The nanobody covered a surface of the HoxA-like transcriptional regulator from Halobacteria in which a strand, Asp102 to Val105, lay between loops and the ends of helices. Pro91, Pro93 and Ile96 formed a greasy patch on one side of it, while Pro107, Asp109 and Thr112 lay on the other. Acidic residues, among them Asp97 and Asp102, were interspersed with these, and Arg119 added a positive charge near the strand.

Target sequence: MENSHEGNAGPTVLVVDDEQELADLYADYIEDRYTVLTAYSGPAALEKLSTDVDVVLLDRRMPELSGDEVLERIRASDADCRVVFVTAVDPGPDTIDLPFDDYLVKPVDRSTVVDAIERMLHRNTYDERLMEVVNLASRMATLESKMDIEELEDSDEYVALRKRLADLRSETGLDGLEDDIYSELTAEKMRVLLD

Starting nanobody sequence: QVQLQESGGGLVQTGGSLRLSCKASGRTSSITRTAWSRQAPGKQREFVASINVDSGRAYYSGSVKGRFTVSRDNAKETVYLQMNDLKPEDSAVYYCAALVRSPVGSGYQFEKYWGRGTQVTVSS

In silico complex, binder last:
Amino acid sequence: MENSHEGNAGPTVLVVDDEQELADLYADYIEDRYTVLTAYSGPAALEKLSTDVDVVLLDRRMPELSGDEVLERIRASDADCRVVFVTAVDPGPDTIDLPFDDYLVKPVDRSTVVDAIERMLHRNTYDERLMEVVNLASRMATLESKMDIEELEDSDEYVALRKRLADLRSETGLDGLEDDIYSELTAEKMRVLLD
Amino acid sequence: QVQLQESGGGLVQTGGSLRLSCKASGRTSSITRTAWSRQAPGKQREFVASINVDSGRAYYSGSVKGRFTVSRDNAKETVYLQMNDLKPEDSAVYYCAALVRSPVGSGYQFEKYWGRGTQVTVSS
């Protein structure tokens, strides 16, 4: 249906289910937190897909165009969104290679839907940034093992790595005082990753 | 959390054999399925084989059926991929994956975990 998106910067969620009452229920669960679009078919979902959509809640079993087919088209497009299957269908033997980000088996309640969306909105920030920190630190250590301080200061690669690492640590709150619990969890994950 | 470590990759001649291992650690009791996928340069990652943890039933893509065998050693938390009659088109980075089931409300959630991959190169 018609999108009433007038928010300034809120996340946008597209809810896709051919059972209209379920799609509308999920939209009702979350409309107080997000900009919500609904689609009742695969083709309608693809028409409403844009670079503005952050999360898609996607049923797998739909007539005409299945959720699996919709997902593949999303991944072939320029859309950069997270896709959560919300479906009565259990994962099959080859489902792991479908490029979904999360998989929920119905029935789902309000808290389950909200929690899944929140995990999607923050997922890249946490795990991807931890892995990037480890990668950057490893590359810097390699250069440090091969170069003296003067060579490092003249190395465009080393300077860029140092700046990127500093930016990334600031962004993740690894040094942040306002998030002591998150800082402890981040440090624990760093110790695990480096070991 | 689940971590996966592949091993056993390498260089092999066409027609040869290779055995990959995937060792799981962490909260492994929630794993319902372990799978192998592969990615060749310039191509999308593709499904190779999977095994259901409880039943032991295996499933294969058409391109490897009859040549590859997936199996599991529950005591060692390890899944194997035996690759026979290897062809140059089998050259790829092979990834182990695990599907983990968690209860959420009246339903459940499945999460995917991937290993780092191991390179298999089949020379002509």

Both chains were numbered sequentially, so nanobody positions do not follow an antibody numbering scheme. All structures and binding effects described here were calculated; none was measured.

In the starting complex, CDR3 of the nanobody ran beside the target strand. Its Tyr108 and Phe110 formed backbone hydrogen bonds with target Val105 and Tyr103, respectively, while CDR1 and CDR2 lay over Pro93 and Ile96.

The first variant, Y108W/F110A, altered both of these CDR3 residues. Tyr108 also packed against target Val105, and Phe110 against Pro91, Tyr103 and Val105. In the Y108W/F110A variant, recognition of the target was predicted to be much poorer than in the parent sequence, which was retained. The model offered no reliable placement for either new side chain. Alanine probably left the surface beneath Phe110 uncovered, although the two mutations could not be separated.

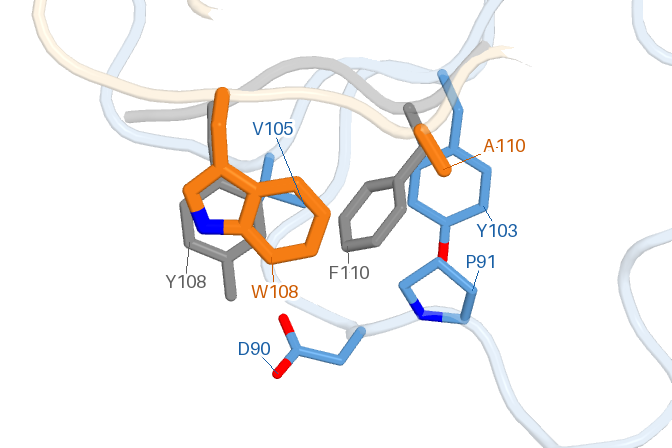
Close-up of Y108W/F110A near target Asp90, Pro91, Tyr103 and Val105, with the old side chains in gray, the new ones in orange and the target residues in blue. Dashes in these pictures mark polar contacts in a single prediction; a bond that most other predictions lack is treated as absent in the text.

The next variant carried S50W in CDR2, where the Ser50 side chain hydrogen-bonded to the backbone of target Pro93. For binding to the target, S50W was predicted to be highly beneficial, and it was carried into the parent sequence. Trp50 packed on target Pro91, Gly92, Pro93 and Ile96 as the pose shifted. The broad aromatic ring probably suited this greasy patch better than a small polar side chain, even though Arg33 of the nanobody lost its packing on Pro93.

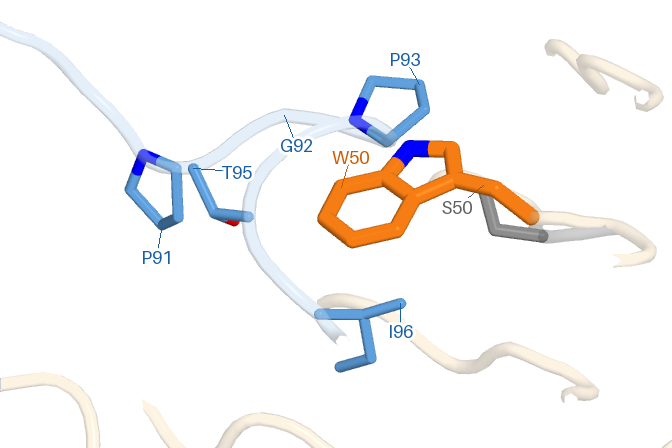
Close-up of S50W beside target Pro91, Gly92, Pro93, Thr95 and Ile96.

Three CDR3 mutations were then combined in S106T/Y108I/K112N. Ser106 packed on target Pro107, Tyr108 paired with Val105 through the backbone, and the Lys112 side chain hydrogen-bonded to the backbone of Ile96 and Leu98 while packing on Ile96 and Phe100. For the nanobody in complex with the target, S106T/Y108I/K112N was predicted to be a strongly affinity-reducing change, and the parent sequence stood. None of the new residues was placed with confidence. The shorter, uncharged Asn112 may have been unable to replace the reach of lysine, but its share of the loss is unknown.

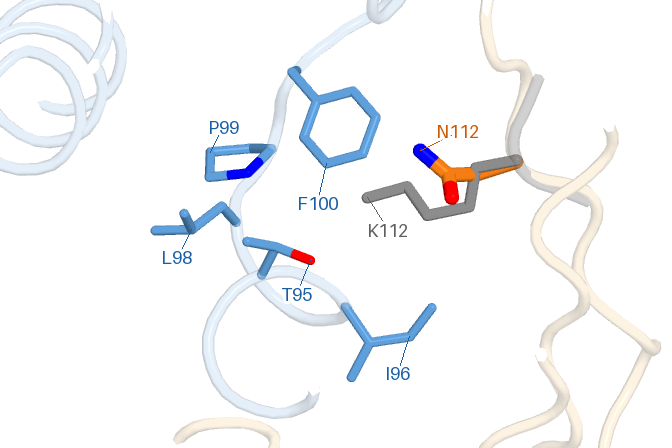
Close-up of K112N near target Thr95, Ile96, Leu98, Pro99 and Phe100.

G107R tested a single CDR3 position, at which Gly107 formed a backbone hydrogen bond with target Pro107. Under G107R, affinity for the target was predicted to go down sharply, so glycine was kept. The arginine had no dependable modelled position; its bulk was probably hard to accommodate where glycine had no side chain at all.

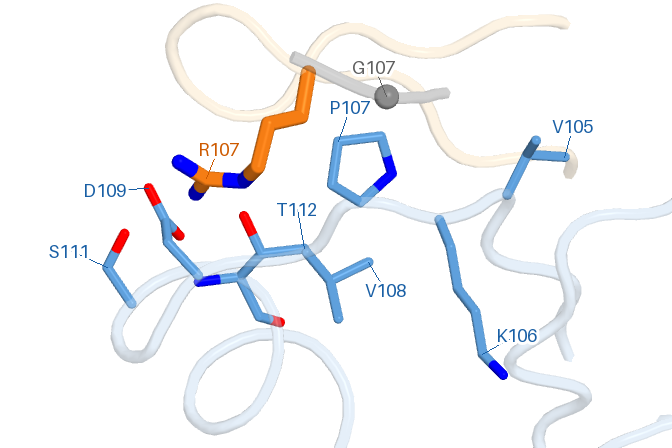
Close-up of G107R near target Val105, Lys106, Pro107, Val108, Asp109, Ser111 and Thr112.

V104T/G105P changed neighbouring CDR3 residues. Val104 packed on target Thr112, while Gly105 made only marginal contact with Asp109 and Thr112. In the V104T/G105P variant, recognition of the target was predicted to be poorer than in the parent sequence, which was kept. Thr104 still packed on Thr112, Pro105 gained packing on Asp109, and the Ser106 side chain hydrogen-bonded to the backbone of Pro107. However, nanobody Gln109 lost its hydrogen bond and packing with target Asp102. Proline's rigidity may have disturbed the loop, though this pair alone could not show which mutation was responsible.

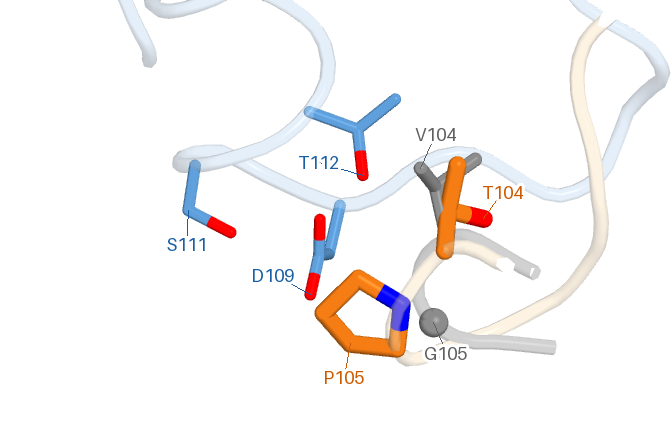
Close-up of V104T/G105P near target Asp109, Ser111 and Thr112.

G107M/Q109E/F110N returned to the stretch facing the strand. Gly107 paired with Pro107, Gln109 hydrogen-bonded to Asp102 and packed on Asp102 and Leu104, and Phe110 covered Pro91, Tyr103 and Val105. For binding to the target, G107M/Q109E/F110N was predicted to be very harmful, and the parent sequence remained in place. No new contact could be assigned with confidence. Glu109 would have brought a negative charge towards Asp102, a plausible contribution to the loss alongside the other two mutations.

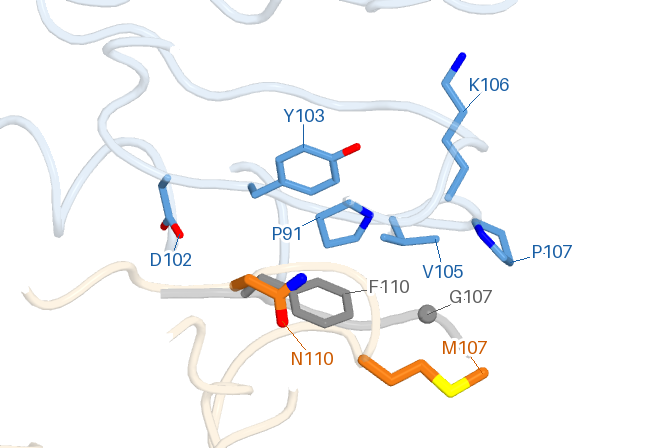
Close-up of G107M and F110N near target Pro91, Asp102, Tyr103, Val105, Lys106 and Pro107.

A97L enlarged a small CDR3 residue that packed on target Ile96. For the nanobody in complex with the target, A97L was predicted to be a strongly affinity-reducing change, and Ala97 was retained. Leu97 still packed on Ile96, and nanobody Phe47 joined it there, but Leu99 and Lys112 lost their contacts with Ile96, and Arg45 lost its salt bridge with Asp97. The larger side chain probably displaced its neighbours.

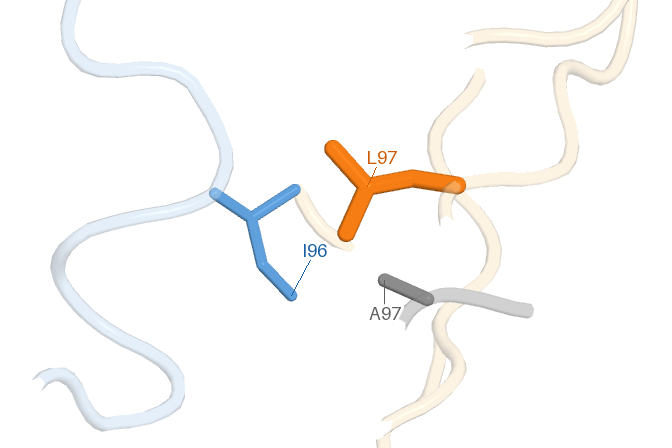
Close-up of A97L beside target Ile96.

S106L/Q109R altered two CDR3 contacts: Ser106 packed on target Pro107, and Gln109 bonded to Asp102 while packing on Leu104. Under S106L/Q109R, affinity for the target was predicted to go up, and both mutations entered the parent sequence. Leu106 kept the packing on Pro107, while Arg109 formed a salt bridge with Asp102 and packed on Leu104 and Arg119. The opposite charges of Arg109 and Asp102 probably helped, despite the like charge of nearby Arg119, but the pair did not reveal how much each mutation contributed.

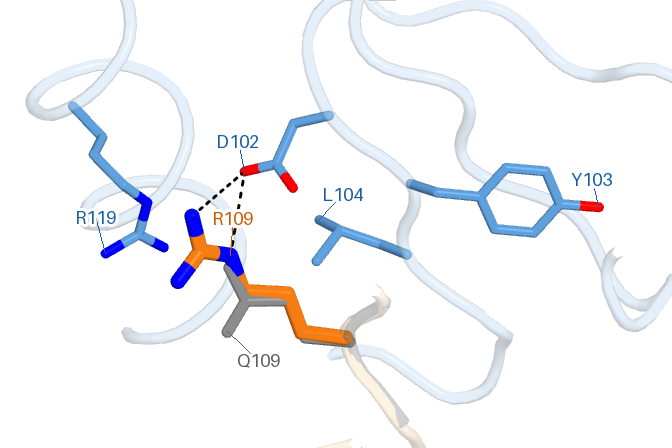
Close-up of Q109R near target Asp102, Tyr103, Leu104 and Arg119.

V104T was next examined alone, again at the residue packing on target Thr112. In the V104T variant, recognition of the target was predicted to be about equal to that of the parent sequence, which was left unchanged. Thr104 preserved the packing on Thr112, as might be expected from a side chain of similar size.

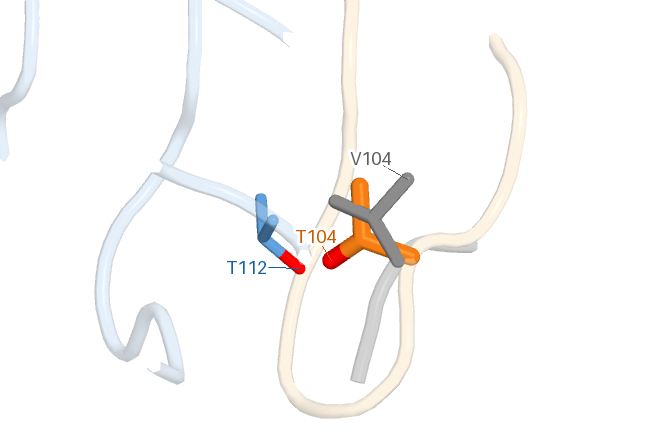
Close-up of V104T beside target Thr112.

G107S placed a small polar side chain where Gly107 paired with the backbone of target Pro107. For binding to the target, G107S was predicted to be essentially inconsequential, and glycine stayed. The Ser107 side chain hydrogen-bonded to the backbone of Val105 and packed on Pro107, but the former backbone pairing and the packing of Leu106 on Pro107 were lost. These gains and losses may have roughly balanced.

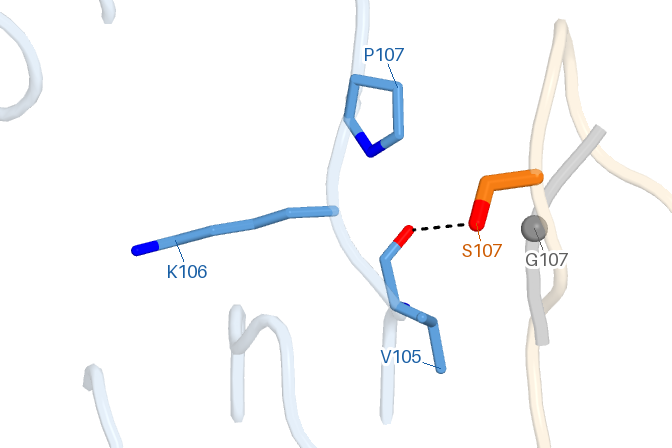
Close-up of G107S near target Val105, Lys106 and Pro107.

S102T concerned a CDR3 serine with no steady contact with the target. For the nanobody in complex with the target, S102T was predicted to be a nearly affinity-neutral change, and the parent sequence was not altered. Thr102 made no steady contact either, consistent with a position outside the working interface.

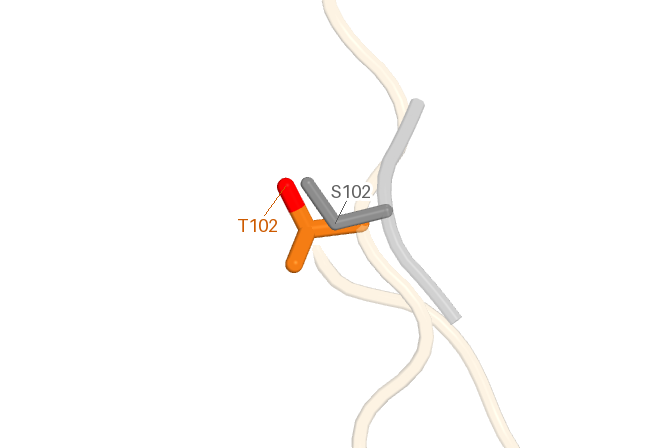
Close-up of S102T, with no target residue near enough to be shown.

Y59F/V104F/F110Y spanned CDR2 and CDR3. Tyr59 packed on target Pro93, Val104 on Thr112, and Phe110 on Pro91, Tyr103 and Val105. Under Y59F/V104F/F110Y, affinity for the target was predicted to go down, and none of the mutations was retained. The pose shifted: Phe59 packed on Pro91, Phe104 made only a fleeting contact with Asn135, and Tyr110 moved to Arg75, Pro99 and Asp101. The added hydroxyl may have made Tyr110 less suited to the greasy site, but the effects of the three mutations remained entangled.

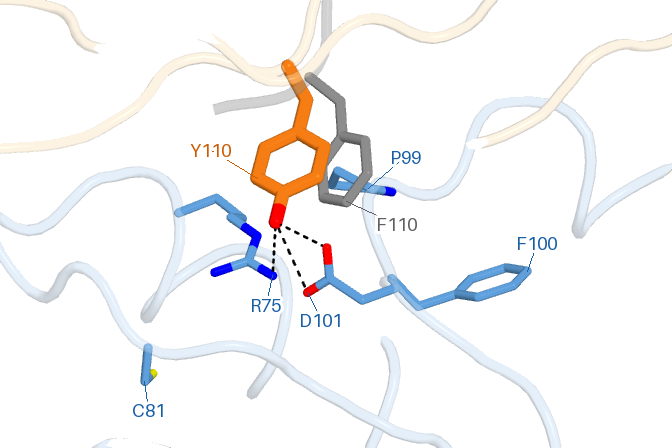
Close-up of F110Y near target Arg75, Cys81, Pro99, Phe100 and Asp101.

V104T/Y108K/R109E changed the residue on Thr112, the backbone partner of Val105, and the arginine bound to Asp102. In the V104T/Y108K/R109E variant, recognition of the target was predicted to be much poorer than in the parent sequence, which was kept. The new side chains had no trustworthy placement. V104T alone had made little difference, so suspicion fell on the other two; Glu109 would have replaced attraction to Asp102 with repulsion.

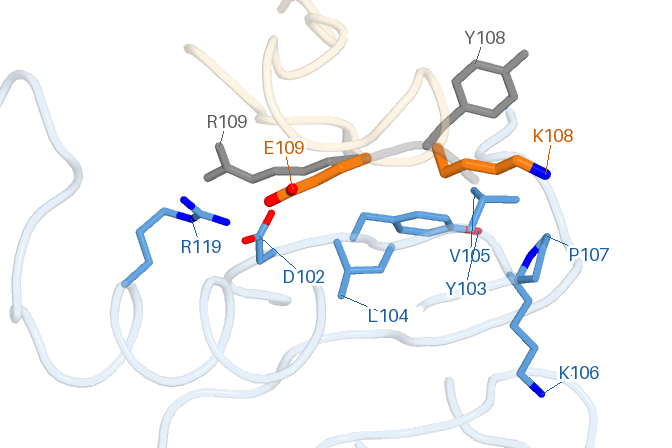
Close-up of Y108K and R109E near target Asp102, Tyr103, Leu104, Val105, Lys106, Pro107 and Arg119.

G107Y/R109Y/F110L affected the backbone partner of Pro107, the salt bridge to Asp102, and the aromatic packing on Pro91, Tyr103 and Val105. For binding to the target, G107Y/R109Y/F110L was predicted to be very harmful, and the parent sequence was retained. Again, the new contacts could not be resolved. Tyr109 could not have supplied arginine's positive charge, one likely cost among several possible ones.

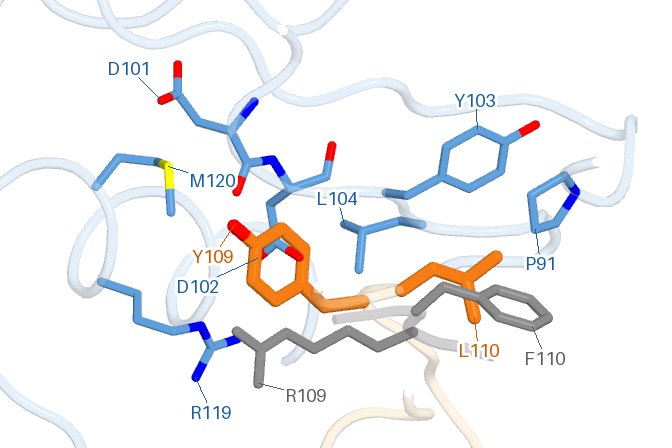
Close-up of R109Y and F110L near target Pro91, Asp101, Asp102, Tyr103, Leu104, Arg119 and Met120.

W50F/G105A/K112R joined one CDR2 mutation to two in CDR3. Trp50 packed on target Pro91, Gly92, Pro93 and Ile96, Gly105 lay at the edge of the contact, and the Lys112 side chain hydrogen-bonded to the backbone of Ile96 and Leu98. For the nanobody in complex with the target, W50F/G105A/K112R was predicted to be an affinity-enhancing change, and it became the parent sequence. Phe50 kept the packing on Gly92, Pro93 and Ile96, Ala105 remained peripheral, and the Arg112 side chain hydrogen-bonded to the backbone of Ile96, Leu98 and Phe100. Arginine's extra capacity for hydrogen bonding may have helped, although the three effects were not isolated.

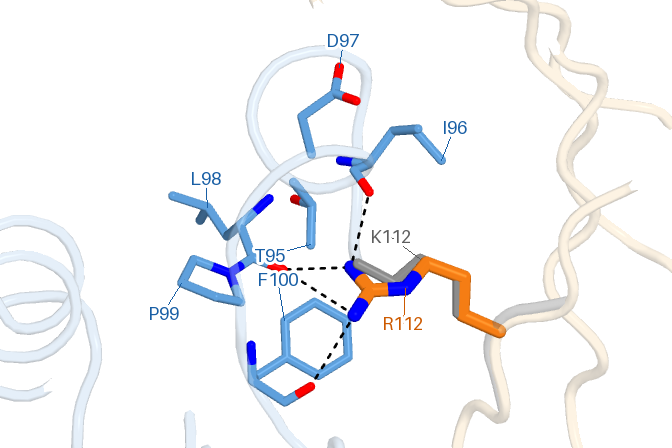
Close-up of K112R near target Thr95, Ile96, Asp97, Leu98, Pro99 and Phe100.

This last parent sequence was the overall best, with predicted binding far better than that of the starting nanobody. It carried S50F, G105A, S106L, Q109R and K112R.

Final nanobody sequence: QVQLQESGGGLVQTGGSLRLSCKASGRTSSITRTAWSRQAPGKQREFVAFINVDSGRAYYSGSVKGRFTVSRDNAKETVYLQMNDLKPEDSAVYYCAALVRSPVALGYRFERYWGRGTQVTVSS

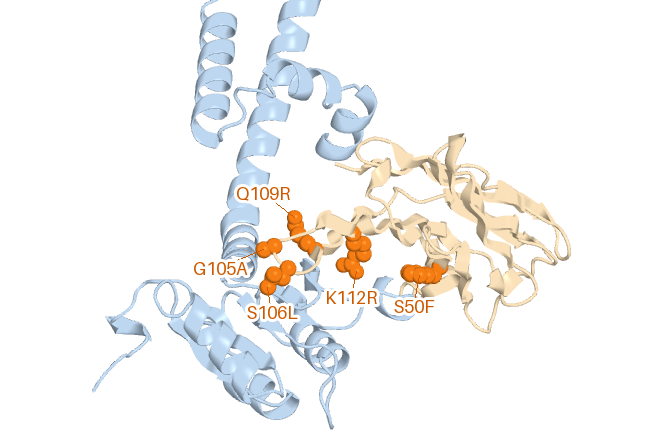
The whole final complex, with the target in pale blue, the nanobody in pale orange and the side chains that differ from the start as orange spheres.

Taken together, the predictions favored a nanobody that laid an aromatic residue at position 50 over target Pro93 and Ile96; tryptophan was clearly preferred to serine there, whereas phenylalanine was tested only alongside other mutations. Position 97 called for a small residue, since leucine cost much of the predicted affinity. Position 107 tolerated glycine or serine but not arginine, and larger residues there also appeared in losing combinations. Phe110 was best left alone, as every combination that replaced it lost predicted affinity, and the same held for Tyr108, though neither was tested singly. A positive charge at position 109 suited Asp102, while glutamate and tyrosine occurred only in much weaker combinations. At position 112, a long, positively charged side chain able to reach the target backbone seemed preferable to asparagine, again with the doubt that attaches to grouped mutations. Leucine at 106 and alanine at 105 were compatible with improvement, but proline at 105 was best avoided, because its partner V104T was nearly neutral when later tested alone. Changes at position 102, away from the contact, offered little.